Side-chain choices for a nanobody against an Hpt domain

The target is an Hpt domain-containing protein from an Anaerolineales bacterium, and the binder is a 124-residue nanobody. All structures and binding effects here come from computation and are not experimental results.

Target sequence: MTEIMQELTGIGDRTPDEPLDFGRLTQTLGNELVEQLPFLLGSLLDEVPVQMSQIGYAIKADAWPEGVRMAHGLKGTSRWFAADALELAALELEEACRVENLHAAERGLLKVKLEAARLREWLERYTAHS

Starting design: DVQLVESGGGLVHPGGSLRLSCAASGRTSRILVMGWFRQAPGKDREFVAAILVSLGLTYYADSVQGRFTISRDNDKNSVYLQMNSLKPEDTAVYYCAAKLGLLNFEDEEAYNYWGRGTQVTVSS

Backbone model:
């Protein structure tokens, strides 16, 4: 009963189940994607912590437009890689900055960190099977 | 270092088409993203399109989506901007730019190298 209710309601998790839609991404790119994906995703994931620190600094300094701009950029790059969960987290962070809600923005930063970690775990499994 | 040279600008009537080219030379192997920006007289420079050069993944500003297409030619170290259905508001100097990272490709301050620009004028 409780397990069925949790599955039916989806309360507490509106994030896409997979951190990257590999099928959608490969439909356009083929074998070239497979060879370069670990390097490119690794590069993206290395940039994210620096950007999260920059957004954190911006919101502490009441530089909300800078937070909006940086979260918007993360959203766009996430879309490039069909990283729907990270894109959603970046969209939520962008909106928190737009309405200047400090607590929502801090939660948004944590959610971006979580989704970036999920994407790195996905990448590690991907490279282990190739 | 990296040099970027734009070409293909000109005068065209509304509804017409132009194709811009950007040839990159020098130490191009570390470039991850190339993009196009434009600046109309009296306005701030604005993002137009970007391409992840290794995979050909593209992104467009809303104002040009469906009308402009960015593409690449790896053999020539070049990117192109095919501009269709041109409008007077597309009139601007168009700049090619290149960057070494993946984030913030809509942000001109994140780009490391810039061309000198090519004029596009859409006028009846």
């Amino acid at each position: 009963m409780t397990e069925i209710m949790q599955e039916l309601t989806g309360i507490g998790d509106r994030t896409p189940d997979e951190p990257l839609d590999f099928g959608r991404l490969t439909q356009t790119l083929g074998n070239e994607l497979v060879e370069q994906l670990p390097f490119l995703l690794g590069s993206l994931l290395d940039e994210v912590p620096v950007q999260m620190s920059q957004i954190g600094y911006a919101i502490k300094a009441d530089a909300w437009p800078e937070g909006v701009r940086m979260a918007h950029g993360l959203k766009g790059t996430s879309r490039w890689f069909a990283a729907d969960a990270l894109e959603l987290a970046a969209l939520e962070l962008e909106e928190a900055c737009r309405v200047e809600n400090l607590h929502a923005a801090e939660r948004g930063l944590l959610k971006v960190k979580l989704e970036a970690a999920r994407l790195r775990e996905w990448l590690e499994r991907y490279t282990a099977h190739s | 270092d990296v040099q970027l040279v734009e070409s293909g600008g000109g005068l065209v009537h509304p509804g017409g088409s132009l194709r811009l080219s950007c040839a990159a030379s020098g130490r191009t192997s570390r470039i991850l993203v190339m993009g196009w920006f434009r600046q109309a007289p009296g306005k701030d420079r604005e993002f137009v399109a970007a391409i992840l050069v290794s995979l050909g993944l593209t992104y467009y500003a809303d104002s040009v989506q469906g009308r402009f297409t960015i593409s690449r030619d790896n053999d020539k170290n070049s990117v192109y901007l095919q501009m269709n259905s041109l409008k007077p508001e597309d009139t601007a100097v168009y700049y090619c730019a290149a960057k070494l990272g993946l984030l913030n490709f809509e942000d001109e301050e994140a780009y490391n190298y810039w061309g000198r620009g090519t004029q596009v004028t859409v006028s009846s």

Residues are numbered sequentially along each chain, not by an antibody scheme. The starting design sits against the target's helices. Its CDR2 loop lies over target L29, L33, L40 and W80, while CDR3 reaches target L44, E47, Q51 and T77. Each step makes one change to the best design so far and is compared with it.

Step 1. Binder L55, in CDR2, rests against target L29, L33, Q36 and L40. What does L55F do?

Prediction: Binding is much weaker. The phenylalanine keeps the leucine neighbours but loses target Q36. A flat, rigid ring may fit this patch less well than a branched side chain.

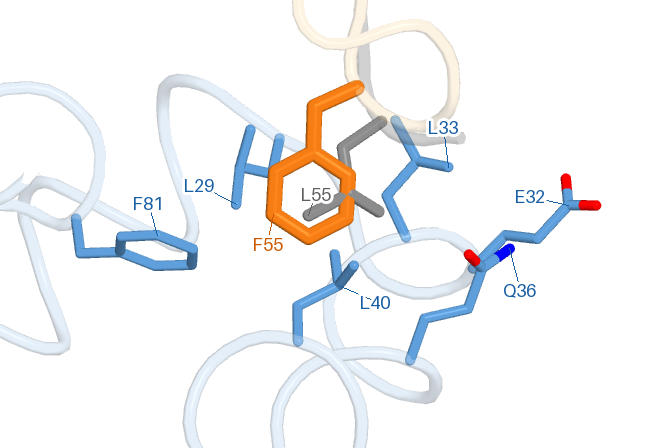
L55F near target L29, L33, Q36 and L40, with the old side chain gray, the new one orange and target residues blue. Each close-up shows one of several predicted models, with close polar atoms joined by dashes; the description keeps to bonds found in a majority of the models.

Step 2. Binder E106, in CDR3, hydrogen-bonds to target H72. How does the shorter acid of E106D fare?

Prediction: The change is predicted to impair binding. The bond to target H72 survives, so the contacts offer no clear explanation.

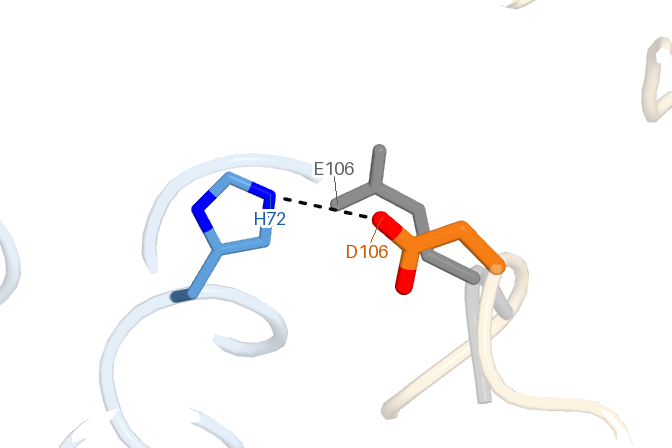
E106D beside target H72.

Step 3. Binder L102, in CDR3, touches target S43, L44 and F81, and its backbone hydrogen-bonds to target E47 and T77. What follows from L102F?

Prediction: The result is a far poorer predicted binder. The backbone bonds remain, but the ring meets target L40 and loses F81. With the loops seated as they are, it may be unable to settle into the leucine's place.

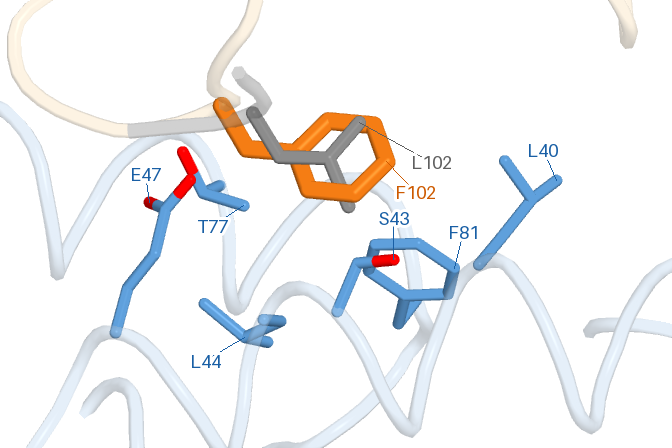
L102F among target L40, S43, L44, E47, T77 and F81.

Step 4. Binder L103, in CDR3, nestles among target L44, E47, V48, Q51, L74 and T77, with a backbone bond to E47. What is the effect of L103E?

Prediction: The predicted effect is negative. The glutamate touches only target E47, and binder L55, T58 and L102 also lose contacts. A charge is probably ill suited to this largely nonpolar pocket, especially beside another acid.

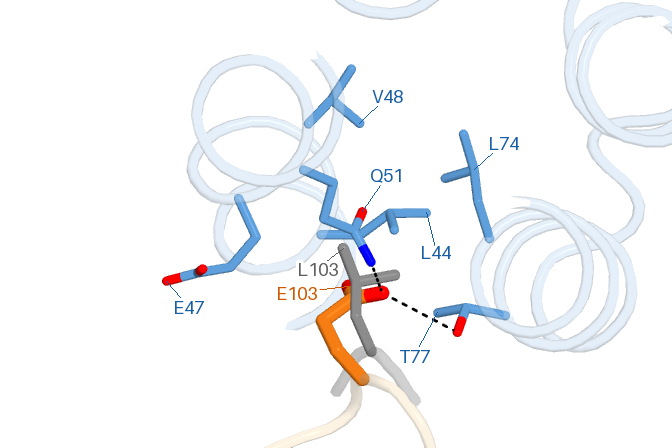
L103E with target L44, E47, V48, Q51, L74 and T77.

Step 5. Binder T58, in CDR2, hydrogen-bonds to target W80 through its backbone. Does T58Q matter?

Prediction: Binding is about the same, and T58 stays. Glutamine makes the same bond, as expected when the side chain takes no part in it.

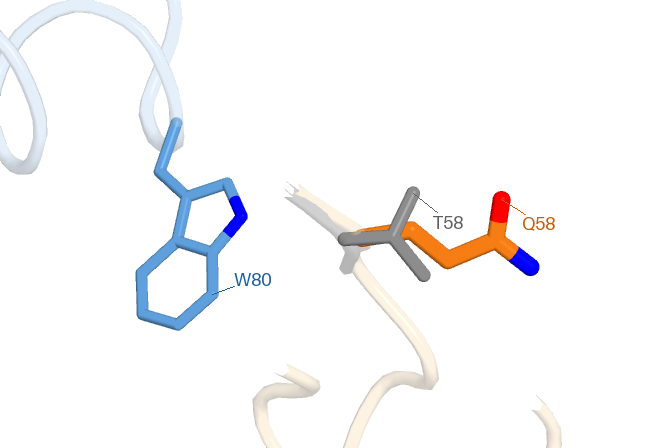
T58Q next to target W80.

Step 6. Binder F105, in CDR3, lies against target G76, T77 and W80. What happens with F105W?

Prediction: Predicted binding is weaker. The tryptophan retains only target W80, while binder L55 loses target Q36 and binder T58 loses its backbone bond. The larger ring probably cannot lie as close to the helix.

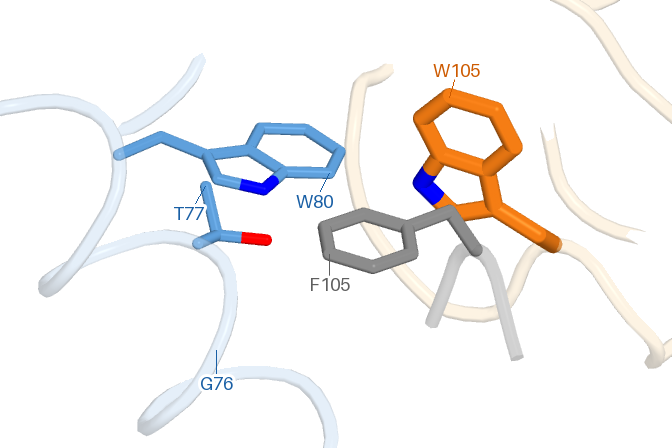
F105W with target G76, T77 and W80.

Step 7. Binder I51, in CDR2, only grazes target W80. What comes of I51L?

Prediction: The predicted effect is neutral, and I51 is kept. Leucine is just as marginal a contact, so the swap seems to matter little to the target.

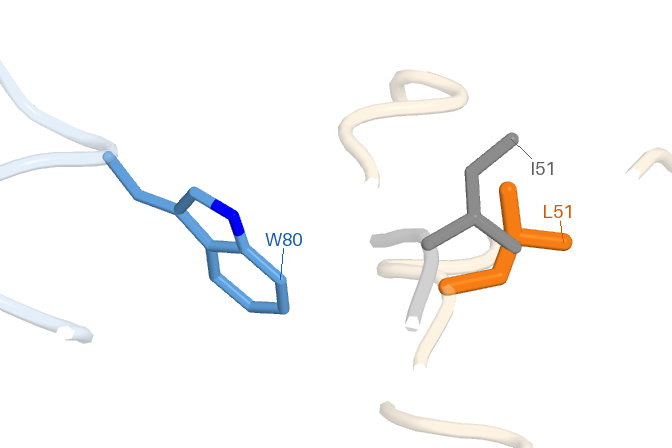
I51L near target W80.

Step 8. Binder L57, in CDR2, presses on target L29 and W80. L57G removes its side chain. How does binding respond?

Prediction: Predicted binding is stronger, and L57G is carried forward. Glycine hardly reaches target W80, but its neighbours rearrange. Binder S54 gains target L40, binder L55 trades target Q36 and L40 for F81, and binder Y59 meets target G76, while binder T58 loses its backbone bond. The freed space or glycine's flexibility probably lets the loop reseat.

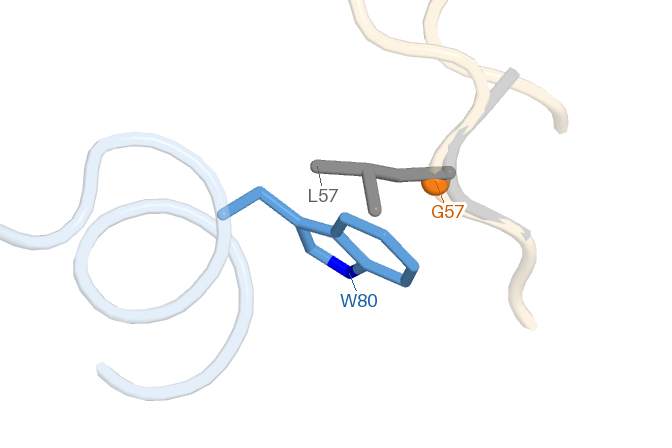
L57G near target W80, with the old binder laid onto the new pose.

Step 9. Binder G57 makes only glancing contact with target W80. What does adding a small side chain, G57S, do?

Prediction: This is a poorer predicted binder. Serine touches target W80, and some earlier contacts return, including binder L55 with target L40. However, binder S54 loses target L40 and its hydrogen bond to Q36, and L55 leaves target F81. Even a small side chain seems to disturb the loop's new seating.

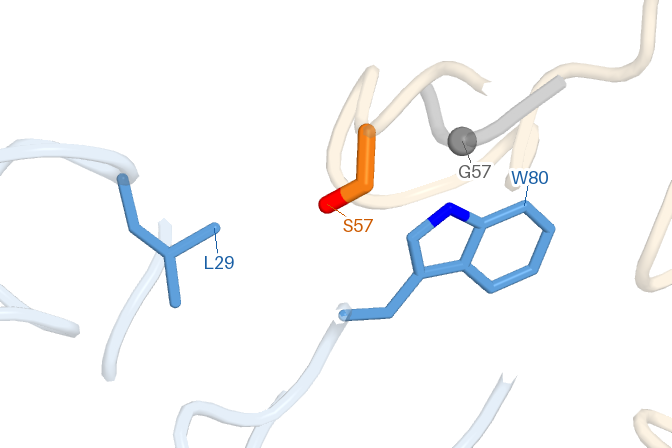
G57S with target L29 and W80.

Step 10. Starting again from binder G57, which just brushes target W80, how does the aromatic G57Y compare?

Prediction: Binding is predicted to be weaker. Tyrosine lies against target W80 and other contacts form, but binder S54 and L55 suffer the same losses as with serine. Leucine, serine and tyrosine all trail glycine, which suggests that the loop's shape outweighs direct contact here.

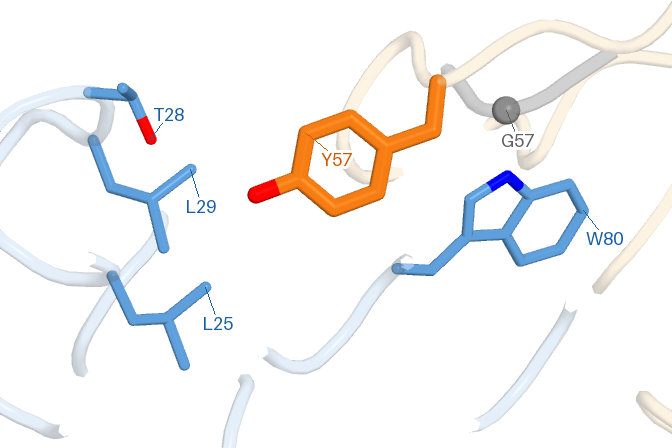
G57Y with target L25, T28, L29 and W80.

Step 11. Binder L102 now touches target L44 and F81, with a backbone bond to E47. What does its isomer bring in L102I?

Prediction: Binding is essentially unchanged, so L102 stays. Isoleucine adds target T77, while binder K99 loses a salt bridge to target E47. Side chains of equal size and similar character may simply fill the space equally well.

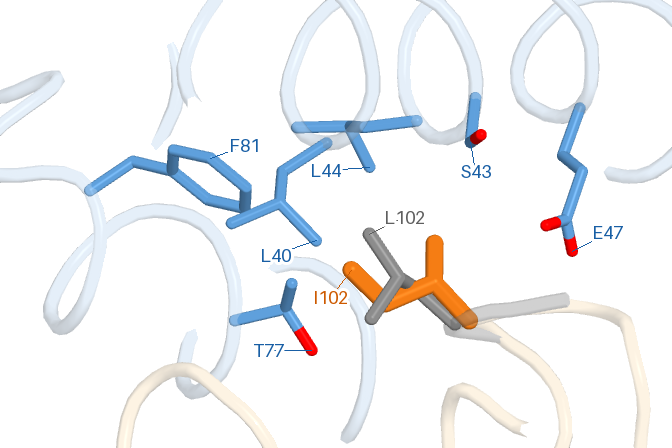
L102I among target L40, S43, L44, E47, T77 and F81.

Step 12. Binder L32, in CDR1, leans on target F39. What is the result of L32R?

Prediction: The change is predicted to impair binding. Arginine contacts target L40 instead of F39, and the salt bridge from binder K99 to target E47 disappears. This nonpolar patch probably suits leucine better than a long, charged side chain.

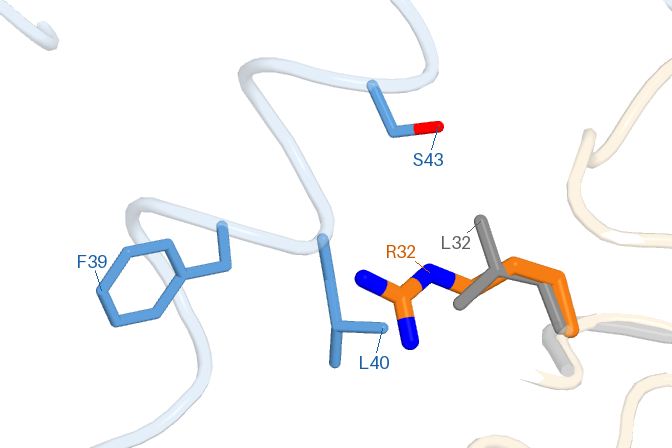
L32R with target F39, L40 and S43.

Step 13. Binder L102 sits against target L44 and F81 and bonds to E47 through its backbone. What does L102F do in the design carrying G57?

Prediction: It gives a better predicted binder, and F102 is kept. The ring spans target L40, S43, L44, T77 and F81, and the backbone bond holds. Binder L55 gains target W80, though binder S54, Y59 and K99 lose polar contacts. Only L57G separates this from step 3, so the reseated CDR2 probably lets the ring fit.

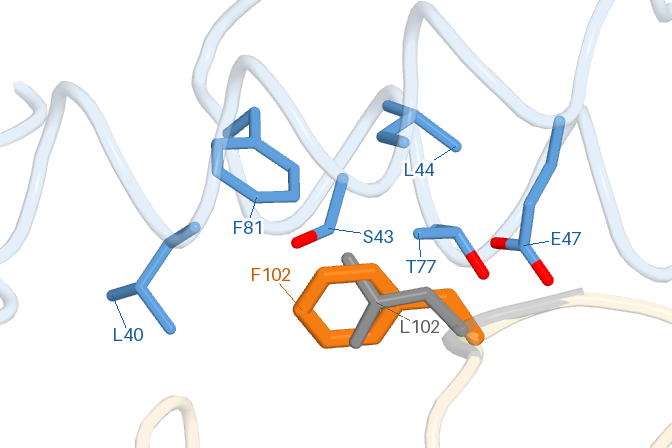
L102F with target L40, S43, L44, E47, T77 and F81.

Step 14. Binder R30, in CDR1, skims target F39. How does R30L fare?

Prediction: There is no appreciable predicted effect, and R30 remains. Leucine settles against target F39, and binder Y59 gains a hydrogen bond to the backbone of target G76. The contacts do not explain why these additions bring nothing.

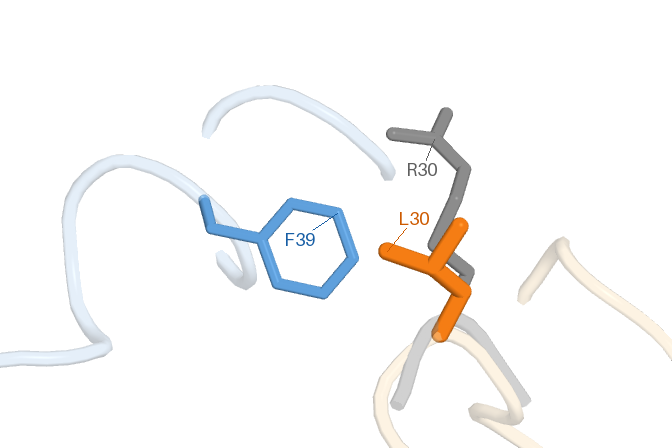
R30L beside target F39.

Step 15. Binder S54, in CDR2, now touches target L33 and L40. What does the nonpolar S54V do?

Prediction: Predicted binding holds level, and S54 stays. Valine has the same neighbours, so either small residue seems to fit. Binder E106 also forms a salt bridge with target R69, without a net gain.

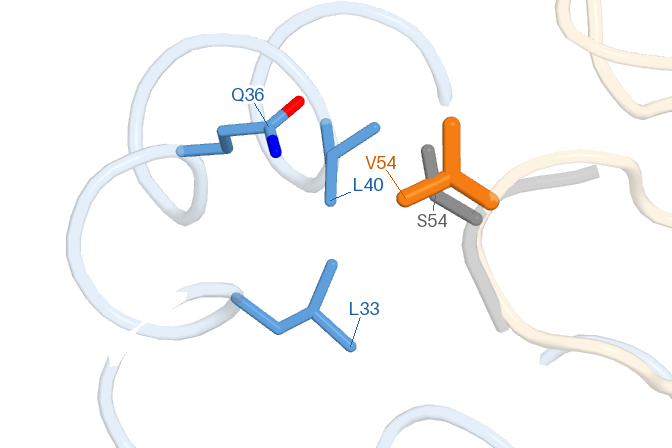
S54V with target L33, Q36 and L40.

Step 16. Binder L103 contacts target L44, E47, Q51 and L74, with a backbone bond to E47. What happens with the positive charge of L103K?

Prediction: The predicted effect is strongly negative. The complex can no longer be modelled with confidence, so its contacts cannot be trusted. Together with L103E, this suggests that the pocket disfavors charge of either sign, despite the nearby target E47.

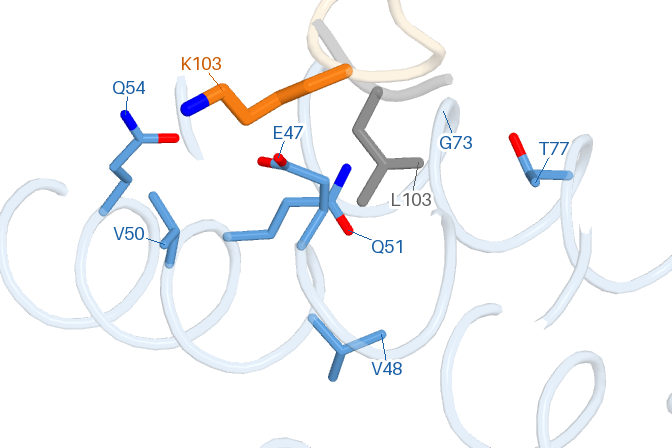
L103K with target E47, V48, Q51, Q54 and T77.

Step 17. Binder E106 now rests against target R69. What does E106D do in this setting?

Prediction: The change is predicted to improve binding and is carried forward. Aspartate forms a salt bridge with target R69, binder Y59 gains hydrogen bonds to target G76 and T77, and binder L103 reaches target T77. The shorter acid may suit R69 better than it suited target H72 in step 2. Since a bridge to R69 came with no gain in step 15, the surrounding contacts probably matter too.

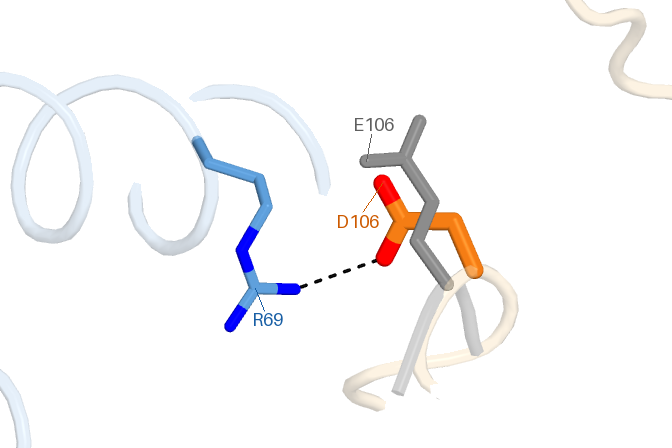
E106D beside target R69.

Step 18. Binder L52, in CDR2, lies against target W80. What is the effect of the polar L52Q?

Prediction: Binding is much the same, and L52 is retained. Glutamine still covers target W80, though binder Y59 loses its bond to the backbone of target G76. This contact apparently does not require a purely nonpolar side chain.

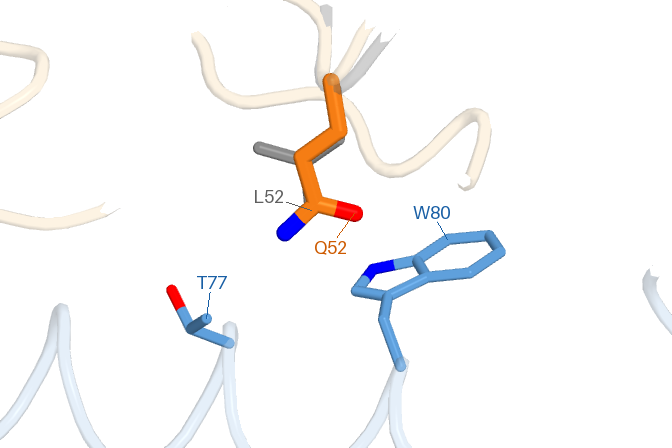
L52Q with target T77 and W80.

The best design overall comes from step 17 and carries L57G, L102F and E106D. It is a far better predicted binder than the start, and its interface is modelled with confidence.

Final design: DVQLVESGGGLVHPGGSLRLSCAASGRTSRILVMGWFRQAPGKDREFVAAILVSLGGTYYADSVQGRFTISRDNDKNSVYLQMNSLKPEDTAVYYCAAKLGFLNFDDEEAYNYWGRGTQVTVSS

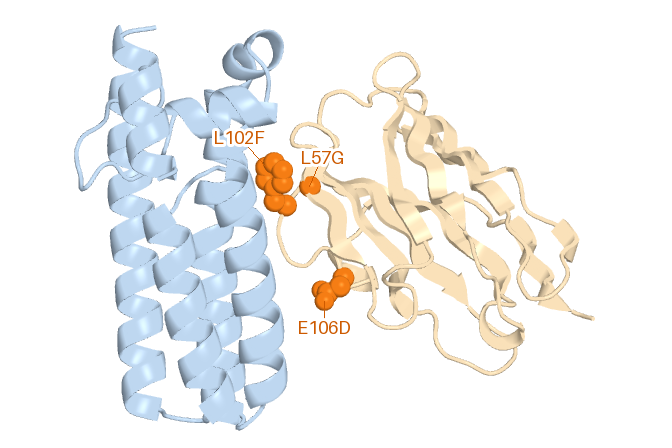
The whole final complex, with the target pale blue, the binder pale orange and the side chains that differ from the start as orange spheres.

The predictions favor a nonpolar centre in CDR3, with binder L103 against target L44 and L74 and binder F102 spanning target L40 to F81. The backbones of both bond to target E47. In CDR2 they favor glycine at 57, with binder L55 against target L29, W80 and F81. In CDR1, they favor binder L32 on target F39. Polar contacts surround this centre: binder Y59 with target G76 and T77, binder N104 with target Q51 and Q54, and binder D106 with target R69. Binder positions 30, 51, 52, 54 and 58 tolerate the alternatives tried.

The predictions argue against either charge at binder position 103, arginine at 32 and the side chains tried at 57. They also disfavor L55F and F105W, both tested only in the starting design. The preferences for F102 and D106 depend on context: each impairs predicted binding at the start, and helps only once G57, or G57 and F102 respectively, are in place.